Reading the interface of a minibinder against LytR

A phenylalanine on a helix of the target offers its aromatic ring to the binder, with glutamates nearby and a proline in a neighboring loop. The target is the sensory transduction protein LytR from Streptococcus agalactiae serotype V, and the binder is a helical protein of 72 residues. Every structure and every effect on binding described here is computed, not measured.

Target sequence: MKILILDDEMFARQELSFLVEHSQEVDNPEIFQAEDISEAEKILFRQQIDLIFLDISLSEENGFTLANQLSQLAHPPLVVFATAYDNYAVKAFESNAVDYIMKPFEQQRVDMALSKVKKLSQLTTASDVEQAIPKKASVELLTLTLSDRSVVVKMQDIVAASVEDGELTVSTVQKTYTIRKTLNWFKSRAVAPYFLQIHRNTVINLEMIEEIQPWFNHTLLLIMSNGEKFPVGRSYLKDLNEHLTM

Starting binder: DEDFDFLFNKELFTKKMTKIFLKAGYKNPTFQEIKIKILFKALKKAKSKKERIELVKRFIKYFAKYGKRKNQ

Modelled complex:
């Protein structure tokens, strides 16, 4: 597996290189390091890179340029963001990212990211891709960090996120995940036009609304595509009605 | 110069680095040990005292930059 580490901080590159070399999730990795985009482009031109660890601070201003160049490759690398930021700057670069890891890096988090890369790489290489199966889709991803692992979910598959008793429940079409985060954490990480807050403690996916019913006190009840039901808070009705063109 | 006398004594160096990590909020001994190993690997490649001092300064600056943020 050919891995590129793009980060202007020497010890960030040294940390990642060390932790990747000591991970059981990869065998004999070939690691390339770059301190700027120009050096990274030279490596990408000469090598078929399977995975890039990309520093967010480099990509905030020039990330779209590098992302466009990566998307034009015959075999675009999988992307893991390396970040000093826990939520805010990452929103601009979440598309197509497999995972996010925080500086300074920890072995367990690097191992989790590499495990996801290995799983995704096997899916794309193990299948004899039929012409009817799309080779690439632009999909916005959200990483949920559980106590024992990280889970990558497609943001468009999230039905709702709600907080109760200090725990955030994120419901998807497949599974429900509970993490110790706030609704504001979710809103800052999952930025998309189809998410709308409909209650103090609840954000829903507008595209996953299946039915709208009258509810107590001239409010509304939303029935989601997965059968979940969410009451709309009175102060949120105006904003919801504007989005529903009613 | 006297801030870097520890470069000549591995035990003193380790004690000094441990204090720096604690001040930056990195209290996990296993985390500290791994990061010190990474610094030692870089120091073995250094060819002069000046280069070794610069590497240690960069190392301290890097971990100090992120320590306070992680406590949030």
């Amino acid at each position: 597996m050919k891995i590129l580490i793009l980060d202007d901080e020497m010890f960030a590159r040294q940390e990642l290189s060390f932790l990747v070399e000591h991970s059981q999730e990869v065998d004999n990795p070939e690691i390339f390091q770059a301190e700027d985009i120009s050096e990274a482009e030279k490596i990408l031109f000469r090598q078929q890179i399977d995975l890039i660890f990309l520093d967010i601070s480099l990509s905030e201003e020039n990330g779209f340029t590098l992302a466009n160049q990566l998307s034009q490759l015959a075999h675009p690398p999988l992307v893991v963001f390396a970040t000093a930021y826990d939520n805010y700057a990452v929103k601009a670069f979440e598309s197509n990212a497999v995972d996010y890891i925080m500086k300074p890096f920890e072995q367990q988090r690097v191992d989790m990211a590499l495990s996801k890369v290995k799983k995704l790489s096997q899916l794309t290489t193990a299948s004899d891709v039929e012409q009817a199966i799309p080779k690439k889709a632009s999909v916005e991803l959200l990483t949920l960090t559980l106590s024992d692992r990280s889970v990558v979910v497609k943001m468009q598959d999230i039905v709702a996120a709600s907080v109760e008793d200090g725990e955030l429940t994120v419901s998807t079409v497949q599974k429900t995940y509970t993490i110790r985060k706030t609704l504001n954490w979710f809103k800052s990480r999952a930025v998309a036009p189809y998410f709308l807050q409909i209650h103090r403690n609840t954000v829903i996916n507008l595209e996953m609304i299946e039915e709208i019913q009258p509810w107590f006190n001239h409010t509304l009840l939303l029935i989601m595509s997965n059968g979940e039901k969410f009451p709309v808070g009175r102060s949120y009705l105006k904003d919801l009605n504007e989005h529903l063109t009613m | 110069d006297e801030d870097f006398d520890f470069l000549f004594n591995k035990e003193l160096f380790t004690k000094k680095m441990t204090k720096i990590f604690l001040k930056a909020g990195y209290k996990n001994p296993t985390f500290q040990e791994i990061k010190i190993k990474i610094l030692f690997k870089a120091l073995k490649k250094a060819k002069s005292k000046k280069e070794r001092i610069e590497l240690v300064k960069r190392f301290i600056k890097y971990f100090a930059k992120y320590g306070k943020r992680k406590n949030q």

Each round mutates the incumbent, the best binder so far, and is judged against it.

Round 1 makes Y66L and K70R in helix 3. Y66 hydrogen-bonds to target E9 and rests against A84 and K103, while K70 forms a salt bridge with target E106. Applied to the incumbent, the pair is predicted to disfavor binding and is dropped. No reliable bound structure emerges, but leucine lacks tyrosine's hydroxyl and ring, a plausible cost.

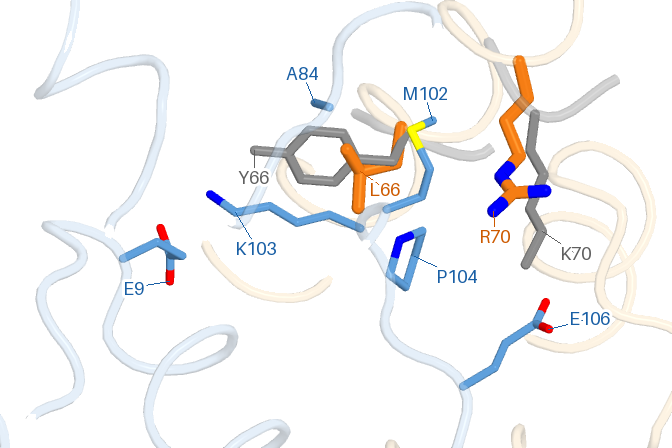
Y66L and K70R near target E9, A84, K103 and E106, with old side chains gray, new ones orange and target residues blue. Each close-up shows one of several predicted models, with close polar atoms joined by dashes; some don't hold up in repeat predictions, and the text doesn't count them.

Round 2 makes K35Y in helix 2 and F63W in helix 3. K35 pairs with target E15 and hydrogen-bonds to the target backbone at F105; F63 touches target E15 and P104. In the prediction, the change appears to compromise binding severely, and it is discarded. The variant cannot be placed with confidence. Lost charge, added bulk or both could be responsible.

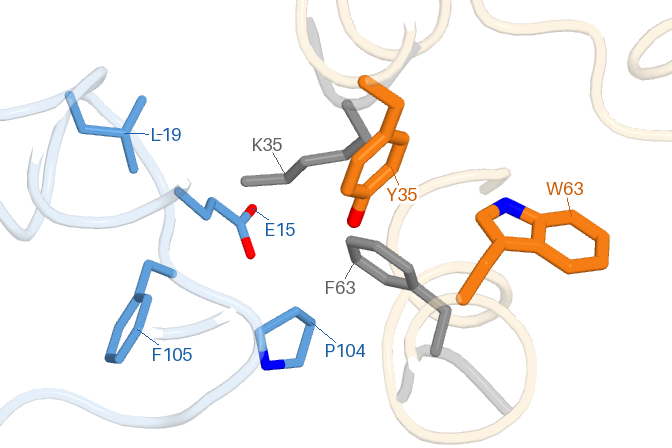
K35Y and F63W beside target E15, L19, P104 and F105.

Round 3 makes R58I in helix 3, where the arginine leans on the target's phenylalanine, F11. This variant is a stronger predicted binder and becomes the incumbent. Isoleucine touches the same ring, so the likely gain is a better chemical match: a compact hydrophobic side chain replaces a flexible, charged one.

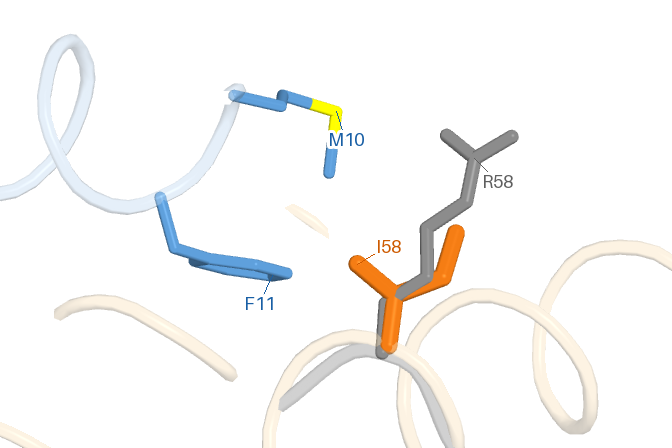
R58I beside target M10 and F11.

Round 4 combines F63Y and Y66L. F63 lies against target E15 and P104, and Y66 against target E9, A84, K103 and P104. The modelled interaction suffers, so the incumbent stays. Y63 gains a hydrogen bond to E15, but binder Y62 loses its own, and L66 gives up E9 and A84. Binder K41 also loses its salt bridge to target E21. The losses seem to outweigh the new bond.

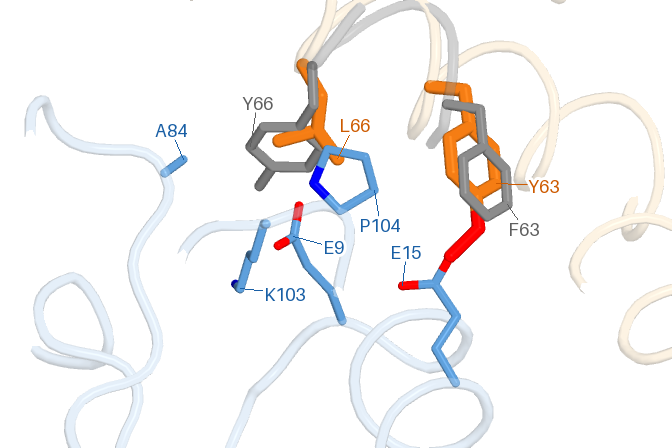
F63Y and Y66L among target E9, E15, A84, K103 and P104.

Round 5 pairs F63Y, beside target E15 and P104, with K70I, which replaces the partner of target E106. The variant is expected to associate about as readily as the incumbent and is not kept. Y63 again takes over the E15 hydrogen bond from Y62, while I70 meets target P104 and Q174 and bonds through its backbone to target K175. New contacts may offset the lost ones.

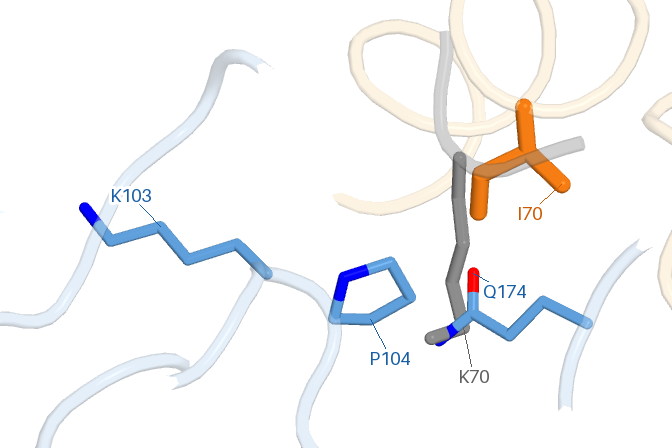
K70I near target K103, P104 and Q174, with the old binder overlaid on the new pose.

Round 6 makes Y26F in a binder loop that touches target P104. In the computation it looks like neither a better nor a worse binder, so tyrosine stays. F26 still meets the proline, suggesting that the hydroxyl matters little, although contacts elsewhere shift too.

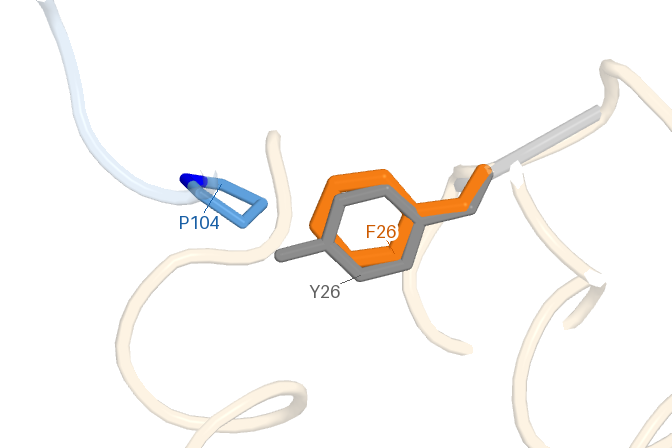
Y26F beside target P104, with the old binder superimposed on the new pose.

Round 7 makes K10E and F13L in helix 1, where neither residue has a lasting contact with the target. Together they are predicted to favor binding, and both are carried forward. The new residues also stay clear of the target, so the contacts do not explain the gain.

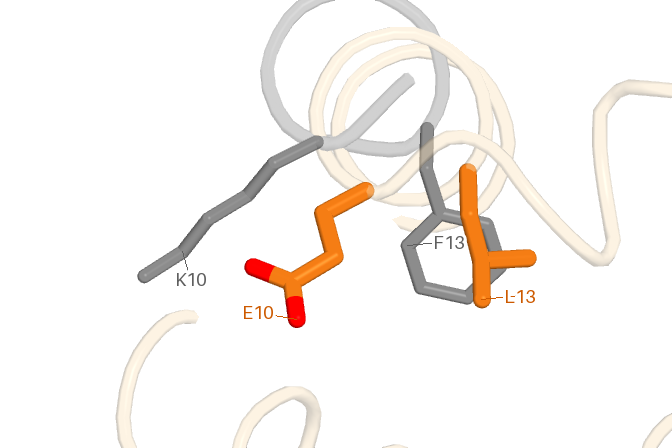
K10E and F13L, with no target residue near enough to draw.

Round 8 makes I34T in helix 2, where isoleucine sits against target F18. The mutation appears neutral for predicted binding and is set aside. Threonine still reaches F18, and binder R69 picks up target A84 and Y85. Either the position tolerates a smaller, more polar residue, or gains elsewhere compensate.

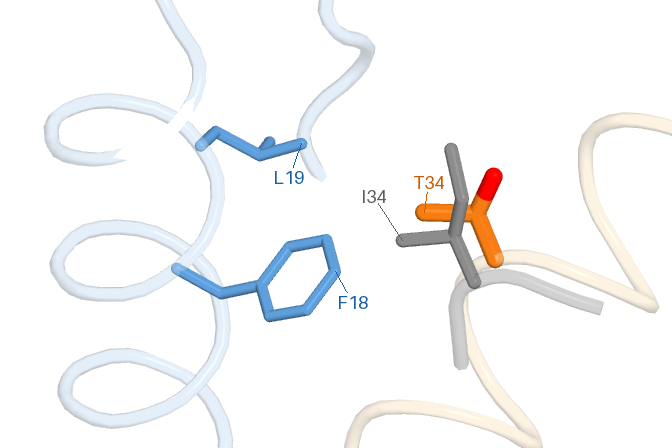
I34T beside target F18 and L19.

Round 9 joins K37Q in helix 2 to F63Y. K37 touches target F18, and F63 touches target E15 and P104. The variant is a weaker predicted binder, and the incumbent holds. Q37 keeps its F18 contact and Y63 bonds to E15, while Y62 no longer nestles against that glutamate. These small shifts leave the cause unclear; an added hydrogen bond guarantees nothing.

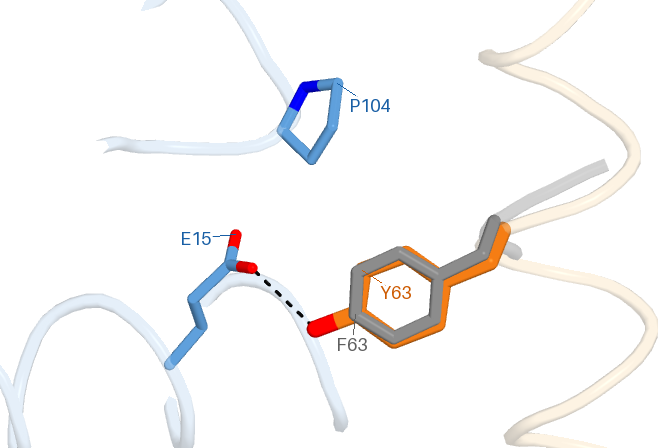
F63Y beside target E15 and P104.

Round 10 makes Y62N in helix 3. This tyrosine spans target E9, F11, A12 and E15, and hydrogen-bonds to E15. The computed interaction suffers greatly, and Y62 is retained. There is no trustworthy model of the new complex, but asparagine is probably too small and polar to cover the surface that the ring occupies.

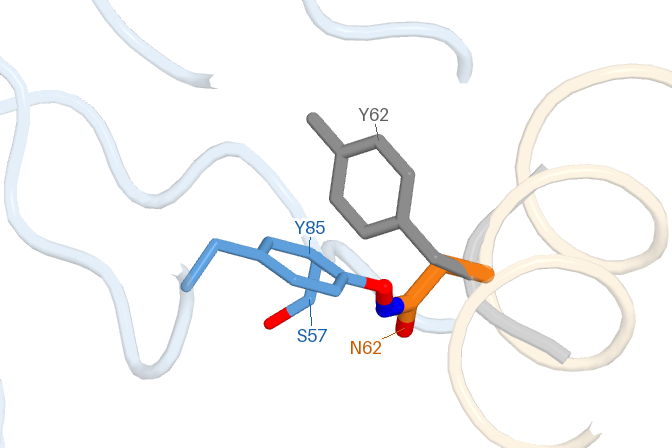
Y62N with target S57 and Y85, the old binder overlaid on the new pose.

Round 11 combines Y26F, next to target P104, with Y66L, where tyrosine meets target E9, A84, K103 and P104. The variant is expected to associate less readily than the incumbent and is dropped. F26 keeps P104, but L66 loses E9 and A84, and binder K65 loses its salt bridge to E9. Since Y26F alone is about neutral in round 6, Y66L is the likelier cause.

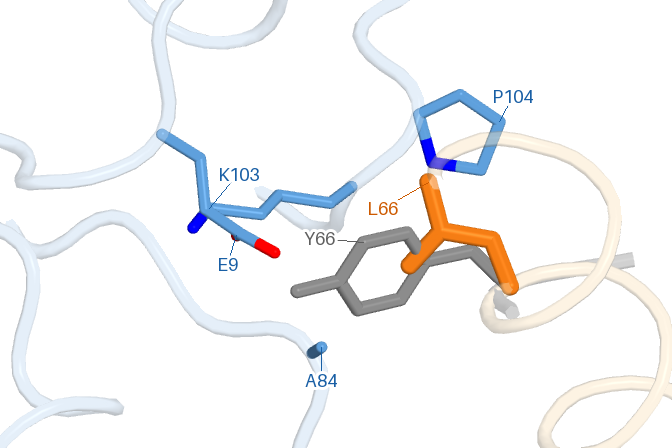
Y66L among target E9, A84, K103 and P104.

Round 12 makes K35R and F63Y. Both old residues meet target E15; K35 also bonds to the target's F105 backbone, and F63 touches target P104. The modelled variant looks like a better binder and becomes the incumbent. R35 preserves the lysine's contacts, and Y63 replaces Y62 as hydrogen-bond partner of E15. Arginine's broad charged group may suit this arrangement. F63Y brings no improvement in its other pairings, which points to R35 or the combination, but neither mutation is tested alone.

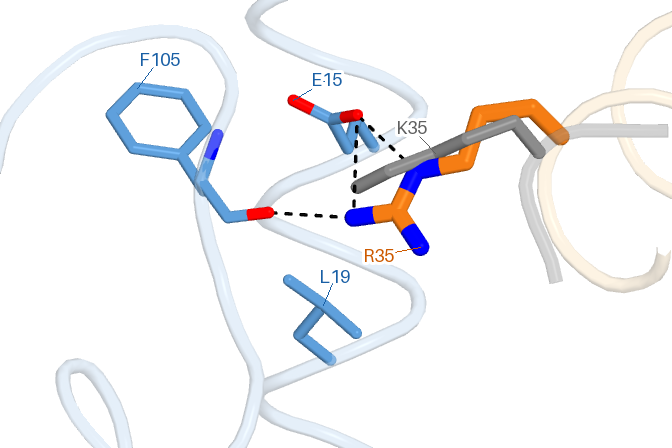
K35R beside target E15, L19 and F105.

Round 13 makes N28D in the loop and K41R in helix 2; neither old residue steadily touches the target in the incumbent. The pair is predicted to be roughly binding-neutral and is not adopted. D28 remains unengaged, while R41 meets target F18 and forms a salt bridge with target E21. Competition from water may limit that bridge's value.

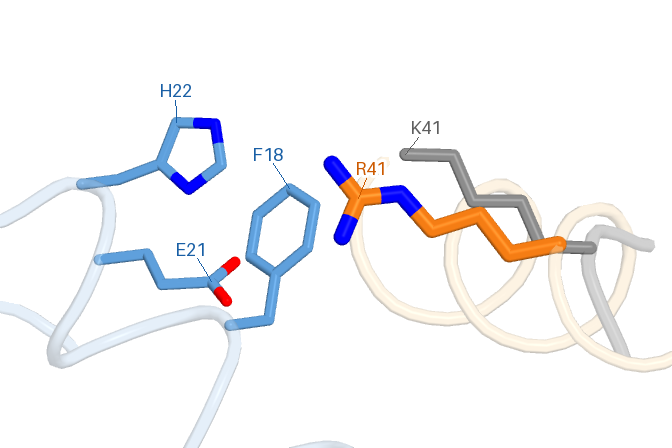
K41R near target F18, E21 and H22.

Round 14 makes K41R alone, replacing the same unengaged lysine. Its computed effect appears about neutral, and the incumbent remains. R41 again pairs with target E21, supporting the inference that this bridge adds little.

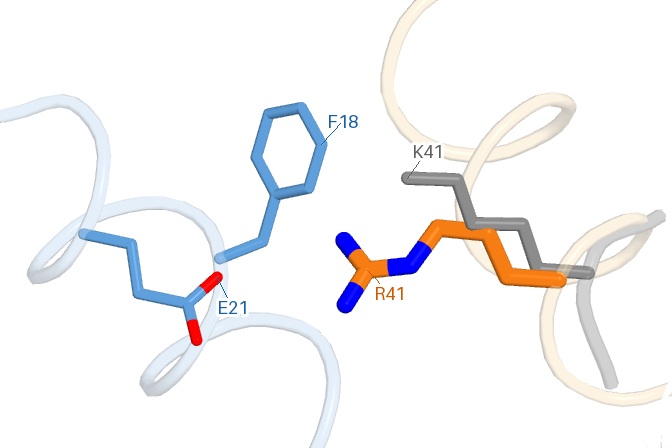
K41R near target F18 and E21.

The best design overall is that of round 12, carrying K10E, F13L, K35R, R58I and F63Y. It is predicted to bind far better than the start, with moderate confidence in the modelled interface.

Final binder: DEDFDFLFNEELLTKKMTKIFLKAGYKNPTFQEIRIKILFKALKKAKSKKERIELVKIFIKYYAKYGKRKNQ

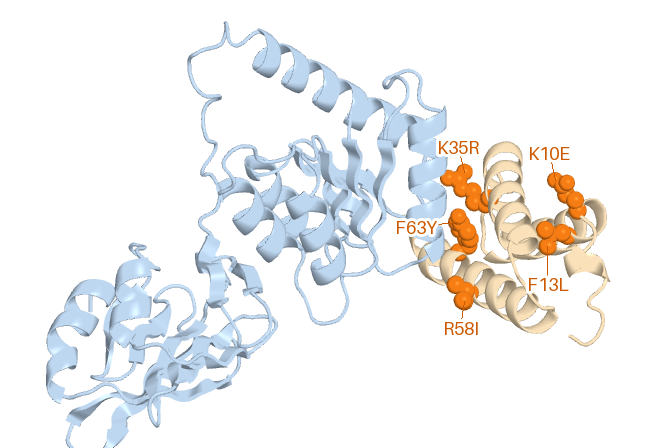
The whole final complex, with the target pale blue, the binder pale orange and side chains that differ from the start as orange spheres.

The predictions favor a binder that covers target F11 with hydrophobic side chains from helices 2 and 3: I38, L39, I58, F59 and Y62. Isoleucine is preferred to arginine at 58, and tyrosine strongly to asparagine at 62. Around target E15, they favor a positive residue at 35 that also reaches the F105 backbone, with R35 plus Y63 the best pairing tried. They favor tyrosine at 66, linking target E9 to the A84, K103 and P104 surface. Binder positions 26, 34 and 41 tolerate the substitutions tried, without predicted gain. The changes to avoid are shrinking the tyrosines at 62 and 66, and giving up the charge at 35 while enlarging the ring at 63.